The target was a STAS/SEC14 domain-containing protein from a Betaproteobacteria bacterium. Its binding site combined a loop, which presents an aromatic ring between basic side chains, with a neighboring helical surface carrying glutamates, an alanine and a tyrosine. The binder was a nanobody, numbered here sequentially along its chain rather than by an antibody scheme.

Target sequence: MRYKFTMIHDCLRAELVGRESVDETQEFIRAVAAQAQKTRCPRILVWVRRSRPIFKVEQYRISEYFKQLAANREVRVALLADSEEVRAAHEYIEVLARQQGANVRAFREEPPALEWLKAPVLQSQEKR

Starting nanobody: EVQLVESGGGLVQAGGSLRLSCVASGITVEDEALAWYRQPPGNERDWVATIVEGYTFYADSVKGRFTVSRDNAKNTLYLQMNSLEPEDTATYYCWDNDEDIWGQGTLVTVSS

Modelled complex:
């Protein structure tokens, strides 16, 4: 597993390559959180490449991360993948995030993801 | 020891239907993230569908035609395949995401 961070279009872009395990996933999530805090960037684009899909997301305690994100609703995480199966895992994450009020969404392509990350926060619509 | 055993494959005409079964032992199907993959002759193994926590996800090529489901009492995963096309010809495998365990596969042949 390797990962790197770049700033692009006022978003923190986190590229993950070759993620195979739950432990690697937890390491990466902690690294993203640390980098986002360091840069104070609330717009996070995650690009997962050549990685194993992990559907039992509670194995890396994803609910704890959703609680942190729900407590700071200006933070948004967009998820991109280079395969259908990893994108499906991201869609499952999106479903769970919505249930807990965390701003995490799955995308097929980078341009729509960047557009969503930069859109104004819509707090008045959460009760519809 | 976790084991997955697929069955229900066979020869079917285009436009037909087939239901595949995957009987599990050593795990509880209800608690697992389970998937179907397929390997067309001479090609790589492709993801077909996943079921996890009552949610289902499908590859674009099978949406609207295939349905993944489970019977917890029988500890069995199913794949209902409708409107079959020759391109669906493959060996179908079930997979446990957490255990990284594969079944031995069942062959589906779709004739024109």
């Amino acid at each position: 597993m390797r990962y790197k961070f770049t700033m692009i279009h006022d978003c923190l872009r986190a590229e993950l390559v070759g993620r195979e395990s739950v432990d690697e996933t937890q390491e990466f999530i902690r690294a993203v959180a640390a980098q986002a805090q360091k840069t104070r960037c609330p717009r996070i684009l995650v690009w997962v490449r050549r990685s194993r899909p992990i559907f039992k997301v509670e194995q890396y305690r994803i609910s704890e991360y959703f609680k942190q994100l729900a407590a700071n609703r200006e933070v948004r995480v967009a998820l991109l993948a280079d395969s259908e199966e990893v994108r499906a895992a991201h869609e499952y994450i999106e479903v769970l995030a919505r249930q807990q009020g965390a701003n995490v969404r799955a995308f097929r392509e980078e341009p729509p993801a960047l557009e969503w990350l930069k859109a104004p926060v819509l707090q008045s619509q959460e009760k519809r | 020891e976790v084991q997955l055993v697929e069955s229900g494959g066979g020869l079917v005409q285009a436009g037909g239907s087939l239901r595949l079964s995957c009987v599990a032992s050593g795990i509880t199907v209800e608690d697992e993230a389970l998937a179907w993959y397929r390997q067309p002759p001479g090609n790589e193994r492709d993801w077909v569908a996943t079921i996890v926590e009552g949610y289902t996800f499908y590859a674009d090529s099978v949406k609207g035609r295939f349905t993944v489901s489970r019977d917890n009492a029988k500890n069995t995963l199913y794949l209902q395949m409708n409107s079959l096309e020759p391109e669906d010809t493959a060996t179908y495998y079930c997979w446990d995401n957490d255990e990284d365990i594969w079944g031995q596969g069942t062959l589906v042949t779709v004739s024109s």

All structures and binding changes described here are a computational model's predictions, not experimental observations.

In the starting complex, the nanobody's CDR1 and CDR3 met the target loop from Arg52 to Lys56. CDR2 lay across the target's Phe55 and the helix bearing Ala88 and Tyr92, while framework Trp47 rested on the target's Glu84, Glu85 and Ala88. Each design was made from, and compared with, the best one so far, called the baseline.

## Design 1: Y55T

With Y55T in CDR2, the modelled interface deteriorated. The nanobody's Tyr55 had lain against the target's Tyr92 and Val95 and hydrogen-bonded to its Gln99. Threonine reached only Tyr92, and the nearby binder residue Phe57 lost touch with the target's Glu91. A short, branched side chain probably spanned too little of this surface, and the starting nanobody remained the baseline.

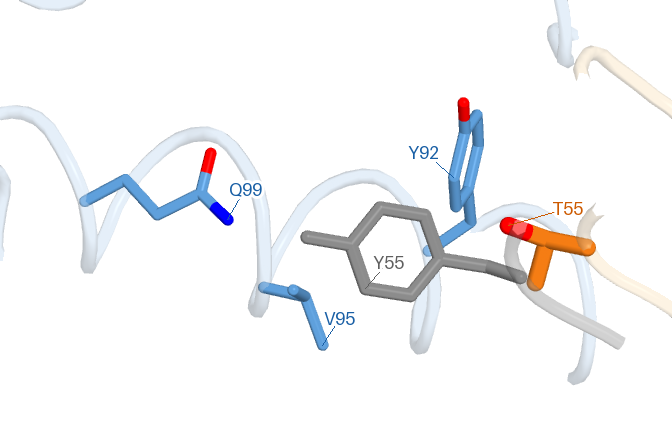
Y55T beside the target's Tyr92, Val95 and Gln99, with the old side chain in gray, the new one in orange and target residues in blue. These views use one predicted model apiece and draw its polar contacts as dashes; the discussion ignores those that don't recur across predictions.

## Design 2: E53S/Y55D/D98Q

The calculation disfavored E53S/Y55D/D98Q. In CDR2, Ser53 gained a hydrogen bond to the target's Tyr92, but Asp55 only grazed Tyr92 and Val95. In CDR3, Asp98 had formed a salt bridge with the target's Lys56 and a hydrogen bond with its Gln59. Neutral glutamine stayed against both residues but made neither bond. Either the lost packing or the lost charge pair could have been responsible.

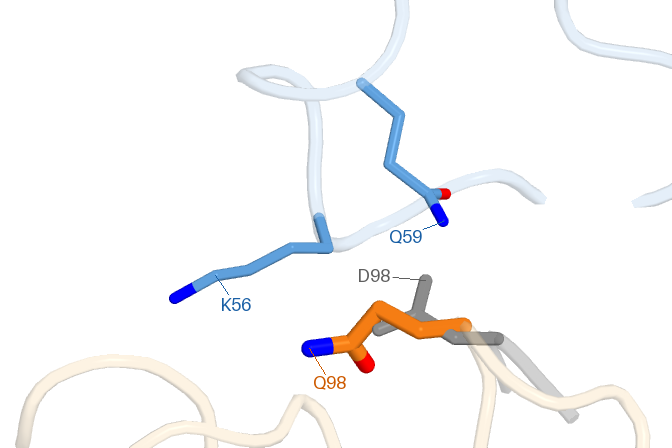
D98Q with the target's Lys56 and Gln59.

## Design 3: V52I/Y55F/F57I

Three CDR2 mutations, V52I/Y55F/F57I, gave a predicted loss. The binder's Ile52 kept valine's contacts with the target's Phe55 and Tyr92 and added Lys56. At binder position 55, phenylalanine preserved the packing but lacked the hydroxyl that had bonded to the target's Gln99. At position 57, isoleucine touched only the target's Ala88, giving up Glu91 and Tyr92. Each swap looked conservative, and their shares of the loss could not be separated.

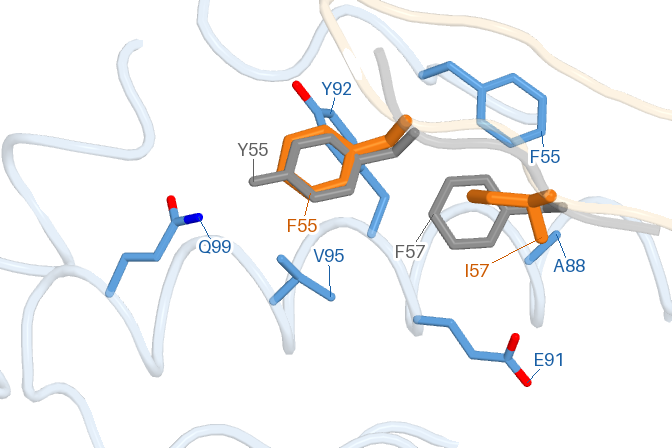
F57I and Y55F among the target's Phe55, Ala88, Glu91, Tyr92, Val95 and Gln99.

## Design 4: F57L

F57L alone made the nanobody far less likely to bind, by the model. Its Phe57 had covered the target's Ala88, Glu91 and Tyr92. Leucine kept Ala88 but traded the other two for the target's Phe55. A branched side chain may have fitted the helix less well than a flat ring, although the contacts did not account for so large a drop.

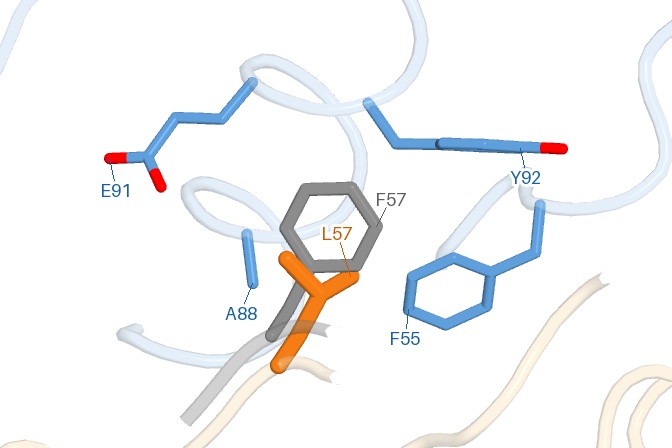
F57L next to the target's Phe55, Ala88, Glu91 and Tyr92.

## Design 5: T50D

The modelled interface deteriorated sharply with T50D. The nanobody's Thr50, in CDR2, had sat against the target's Phe55. With aspartate there, the model could not place the nanobody reliably, so there were no new contacts to read. Burying a carboxylate beside an aromatic ring is costly, and the target's acidic Glu85 may have added repulsion.

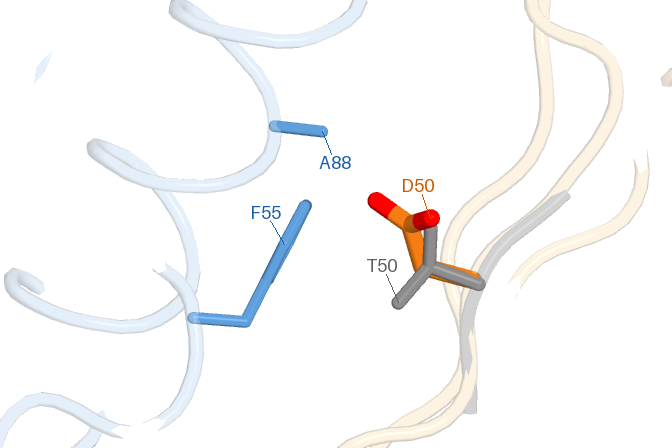
T50D laid onto the earlier design's pose, near the target's Phe55 and Ala88.

## Design 6: T50D/A59S/D98N

T50D/A59S/D98N brought a large predicted loss, and the binding arrangement was again uncertain. The binder's Ala59 had only brushed the target's Glu84, while asparagine at 98 removed the charge that paired with the target's Lys56. Since T50D had done comparable harm alone, this design showed only that the other two mutations did not rescue it.

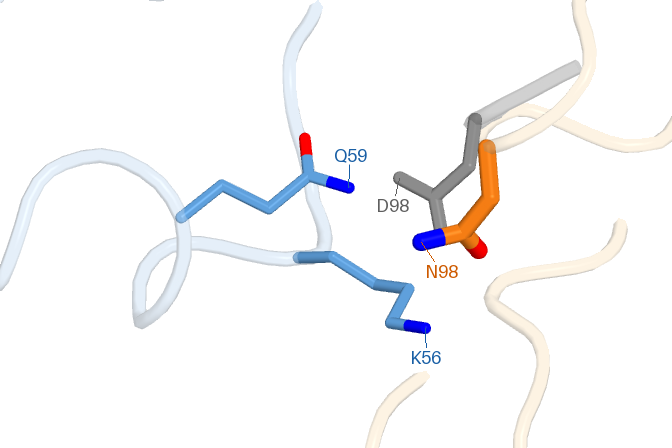
D98N laid onto the earlier design's pose, with the target's Lys56 and Gln59.

## Design 7: T28D/E53D/G54D

T28D/E53D/G54D left predicted binding about the same. Binder positions 28 in CDR1 and 54 in CDR2 had no lasting contact with the target before or after. Asp53 formed a hydrogen bond to the target's Tyr92, which glutamate had scarcely reached, but no overall benefit followed. Extra negative charge seemed tolerable at the edge of the interface, where it could stay in water. The baseline was unchanged.

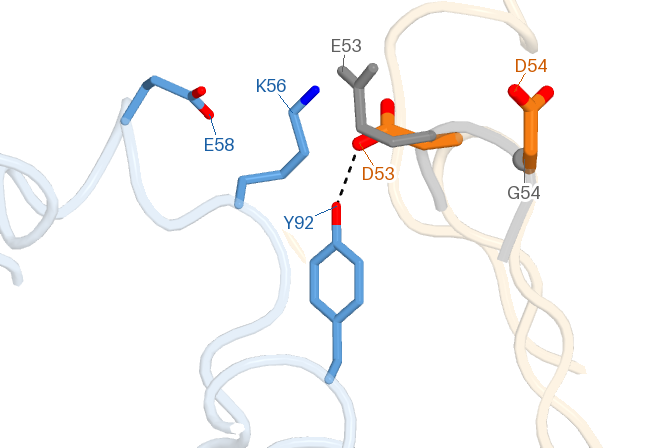
E53D and G54D with the target's Lys56, Glu58 and Tyr92.

## Design 8: V52L

The calculation strongly disfavored V52L. Like valine, leucine at this CDR2 position lay against the target's Phe55 and Tyr92, and it also reached Lys56. However, the binder's Ala33 lost its contact with that lysine, and its Phe57 lost the target's Glu91. The larger side chain may have crowded a snug space and nudged its neighbors away.

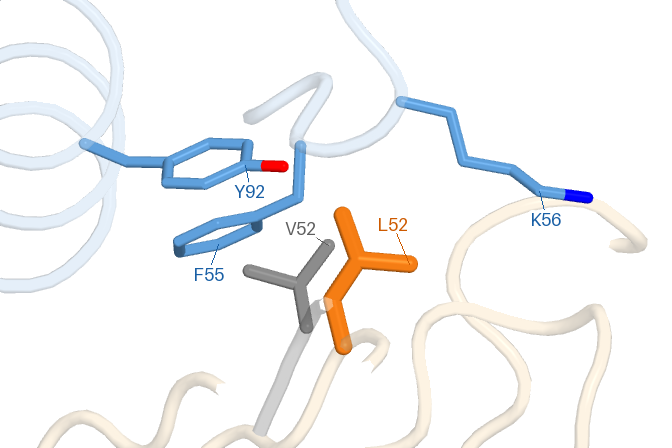
V52L among the target's Phe55, Lys56 and Tyr92.

## Design 9: Y55L/A59P/D100M

By the model, Y55L/A59P/D100M was less likely to bind than the baseline. The binder's Leu55 kept the target's Tyr92 but lost Val95 and Gln99, just as threonine had. Pro59 remained marginal to the interface, and Met100 in CDR3 settled against the target's Arg52. The resemblance to Y55T made position 55 a plausible cause, though it was not isolated here.

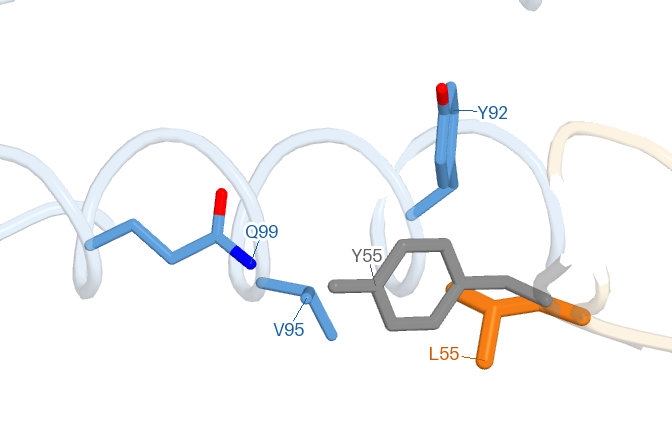
Y55L beside the target's Tyr92, Val95 and Gln99.

## Design 10: F57W

Enlarging the ring with F57W produced a predicted loss. Tryptophan kept all of phenylalanine's partners, reached the target's Phe55 and donated a hydrogen bond to its Glu91. Elsewhere, the binder's Ala33 moved from the target's Lys56 to its Phe55. The contacts offered no clear explanation, since the less favored design looked the better connected.

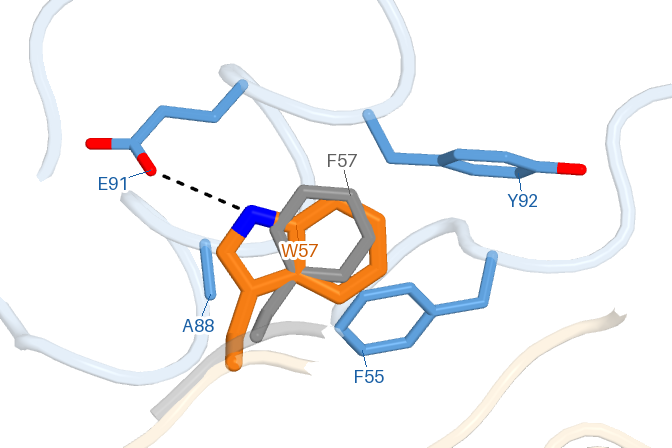
F57W with the target's Phe55, Ala88, Glu91 and Tyr92.

## Design 11: N97K

The CDR3 mutation N97K made little difference to the calculation. The nanobody's Asn97 had hydrogen-bonded to the backbone of the target's Pro53 and Phe55, and through its own backbone to Arg52. Lysine gave up those bonds and lay along the target's Pro53 and like-charged Arg52, but formed a salt bridge with its Glu85. The new charge pair may have roughly offset the losses. The mutation was not kept.

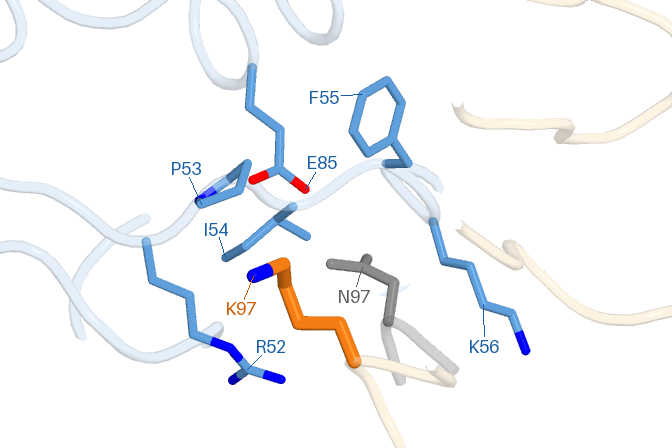
N97K with the target's Arg52 to Lys56 loop and Glu85.

## Design 12: A33P/F57A/W95I

The modelled interface held roughly level with A33P/F57A/W95I. The binder's Ala57 hardly reached the target's Ala88, and Ile95 in CDR3 lost tryptophan's contact with the target's Pro53. Meanwhile, Pro33 in CDR1 covered both Phe55 and Lys56 of the target, and the binder's Tyr37 and Asn97 engaged its Glu85. These gains may have compensated. Two aromatic side chains were thus dispensable in this combination, but the baseline stayed the same.

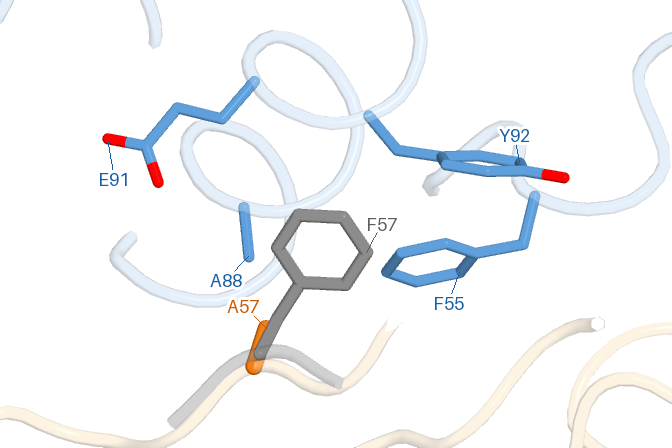
F57A near the target's Phe55, Ala88, Glu91 and Tyr92.

## Design 13: Y55R

With Y55R, the modelled interface improved. Arginine gave up the target's Val95 and Gln99 but both packed against and hydrogen-bonded to its Tyr92. The surroundings shifted too: the binder's Thr50 and Tyr37 engaged the target's Glu85, while its Val52 moved from Tyr92 to Lys56.

The Val95 and Gln99 contacts were therefore not essential. Arginine's long chain and flat, hydrogen-bonding tip probably supplied a replacement that the shorter residues had not. Y55R became the baseline.

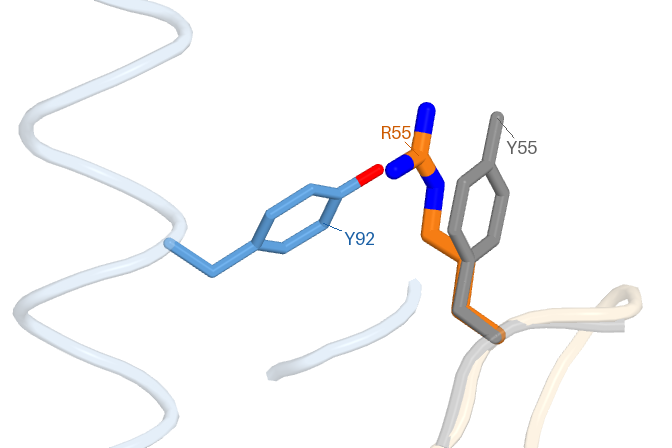
Y55R at the target's Tyr92, with the old binder laid onto the new pose.

## Design 14: N97L

Adding N97L caused a steep predicted loss. Leucine lay against the target's Pro53 and Phe55, but the hydrogen bonds from binder position 97 to Arg52 and the Pro53 backbone disappeared. The binder's Thr50 also lost its bond to the target's Glu85. Unlike lysine earlier, leucine offered no polar interaction in exchange, and it may have covered backbone groups that still needed partners.

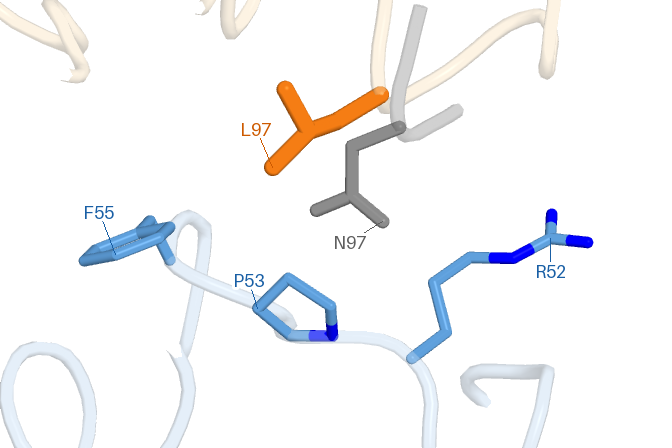
N97L against the target's Arg52, Pro53 and Phe55.

## Design 15: T50V/E53D/F57P

The calculation favored T50V/E53D/F57P over the Y55R baseline. The binder's Val50, similar in shape to threonine but nonpolar, stayed on the target's Phe55 and gave up the bond to Glu85. Asp53, like glutamate before it, sat near the target's like-charged Glu58. Pro57 rested on the target's Ala88, whereas phenylalanine in this baseline had touched Phe55 and Tyr92.

The binder's Arg55 moved its hydrogen bond from the target's Tyr92 to the Phe55 backbone, which Asn97 also engaged. The smaller residue at 57 and nonpolar one at 50 may have let the nanobody settle around that loop, but no single mutation could be credited. All three were carried into the baseline.

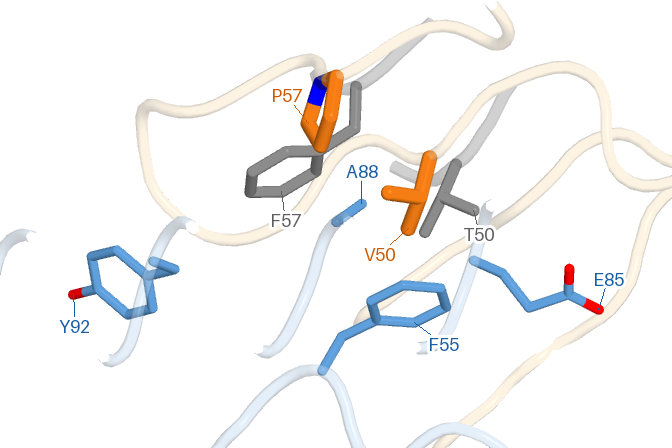
F57P and T50V with the target's Phe55, Glu85, Ala88 and Tyr92.

## Design 16: R55K

R55K left the nanobody much less likely to bind, by the model. Lysine retained the positive charge and the contact with the target's Tyr92, but lost the hydrogen bond to its Phe55 backbone. The binder's Tyr37 also stopped packing against the target's Glu85, and a new bond from binder Asp53 to Tyr92 did not compensate. Arginine's shape and hydrogen bonding apparently mattered beyond its charge, and it was retained.

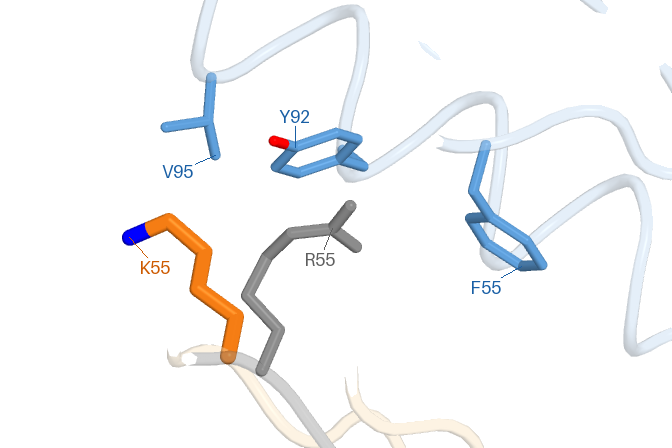
R55K near the target's Phe55, Tyr92 and Val95.

## What this target wants from a binder

The best design carried T50V/E53D/Y55R/F57P. It was predicted to bind better than the starting nanobody, with a confidently modelled interface.

Final nanobody: EVQLVESGGGLVQAGGSLRLSCVASGITVEDEALAWYRQPPGNERDWVAVIVDGRTPYADSVKGRFTVSRDNAKNTLYLQMNSLEPEDTATYYCWDNDEDIWGQGTLVTVSS

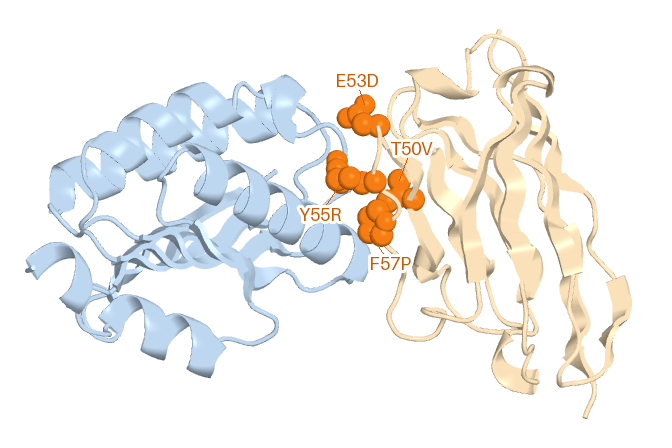
The whole final complex, with the target in pale blue, the binder in pale orange and side chains that differ from the start as orange spheres.

The predictions favored compact, uncharged side chains around the target's Phe55, supplied by the binder's Val50 and Val52. At binder position 55 they favored arginine, which lay against the target's Tyr92 while hydrogen-bonding to the Phe55 backbone. Position 97 did best with a polar residue, with asparagine pairing with the target loop's backbone. Position 57 needed no ring in the right company, and proline served in the best combination.

Other contacts persisted from start to finish without being tested singly. The binder's Asp98 paired with the target's Lys56, its Asp60 paired with the target's Arg108, and its Trp47 covered the target's Glu84, Glu85 and Ala88.

In the binder, the calculation argued against aspartate at 50, leucine at 52 or 97, threonine or lysine at 55, and leucine or tryptophan as lone replacements for Phe57. It favored a close fit with satisfied hydrogen bonds around the target's Phe55 loop over simply adding bulk or contacts.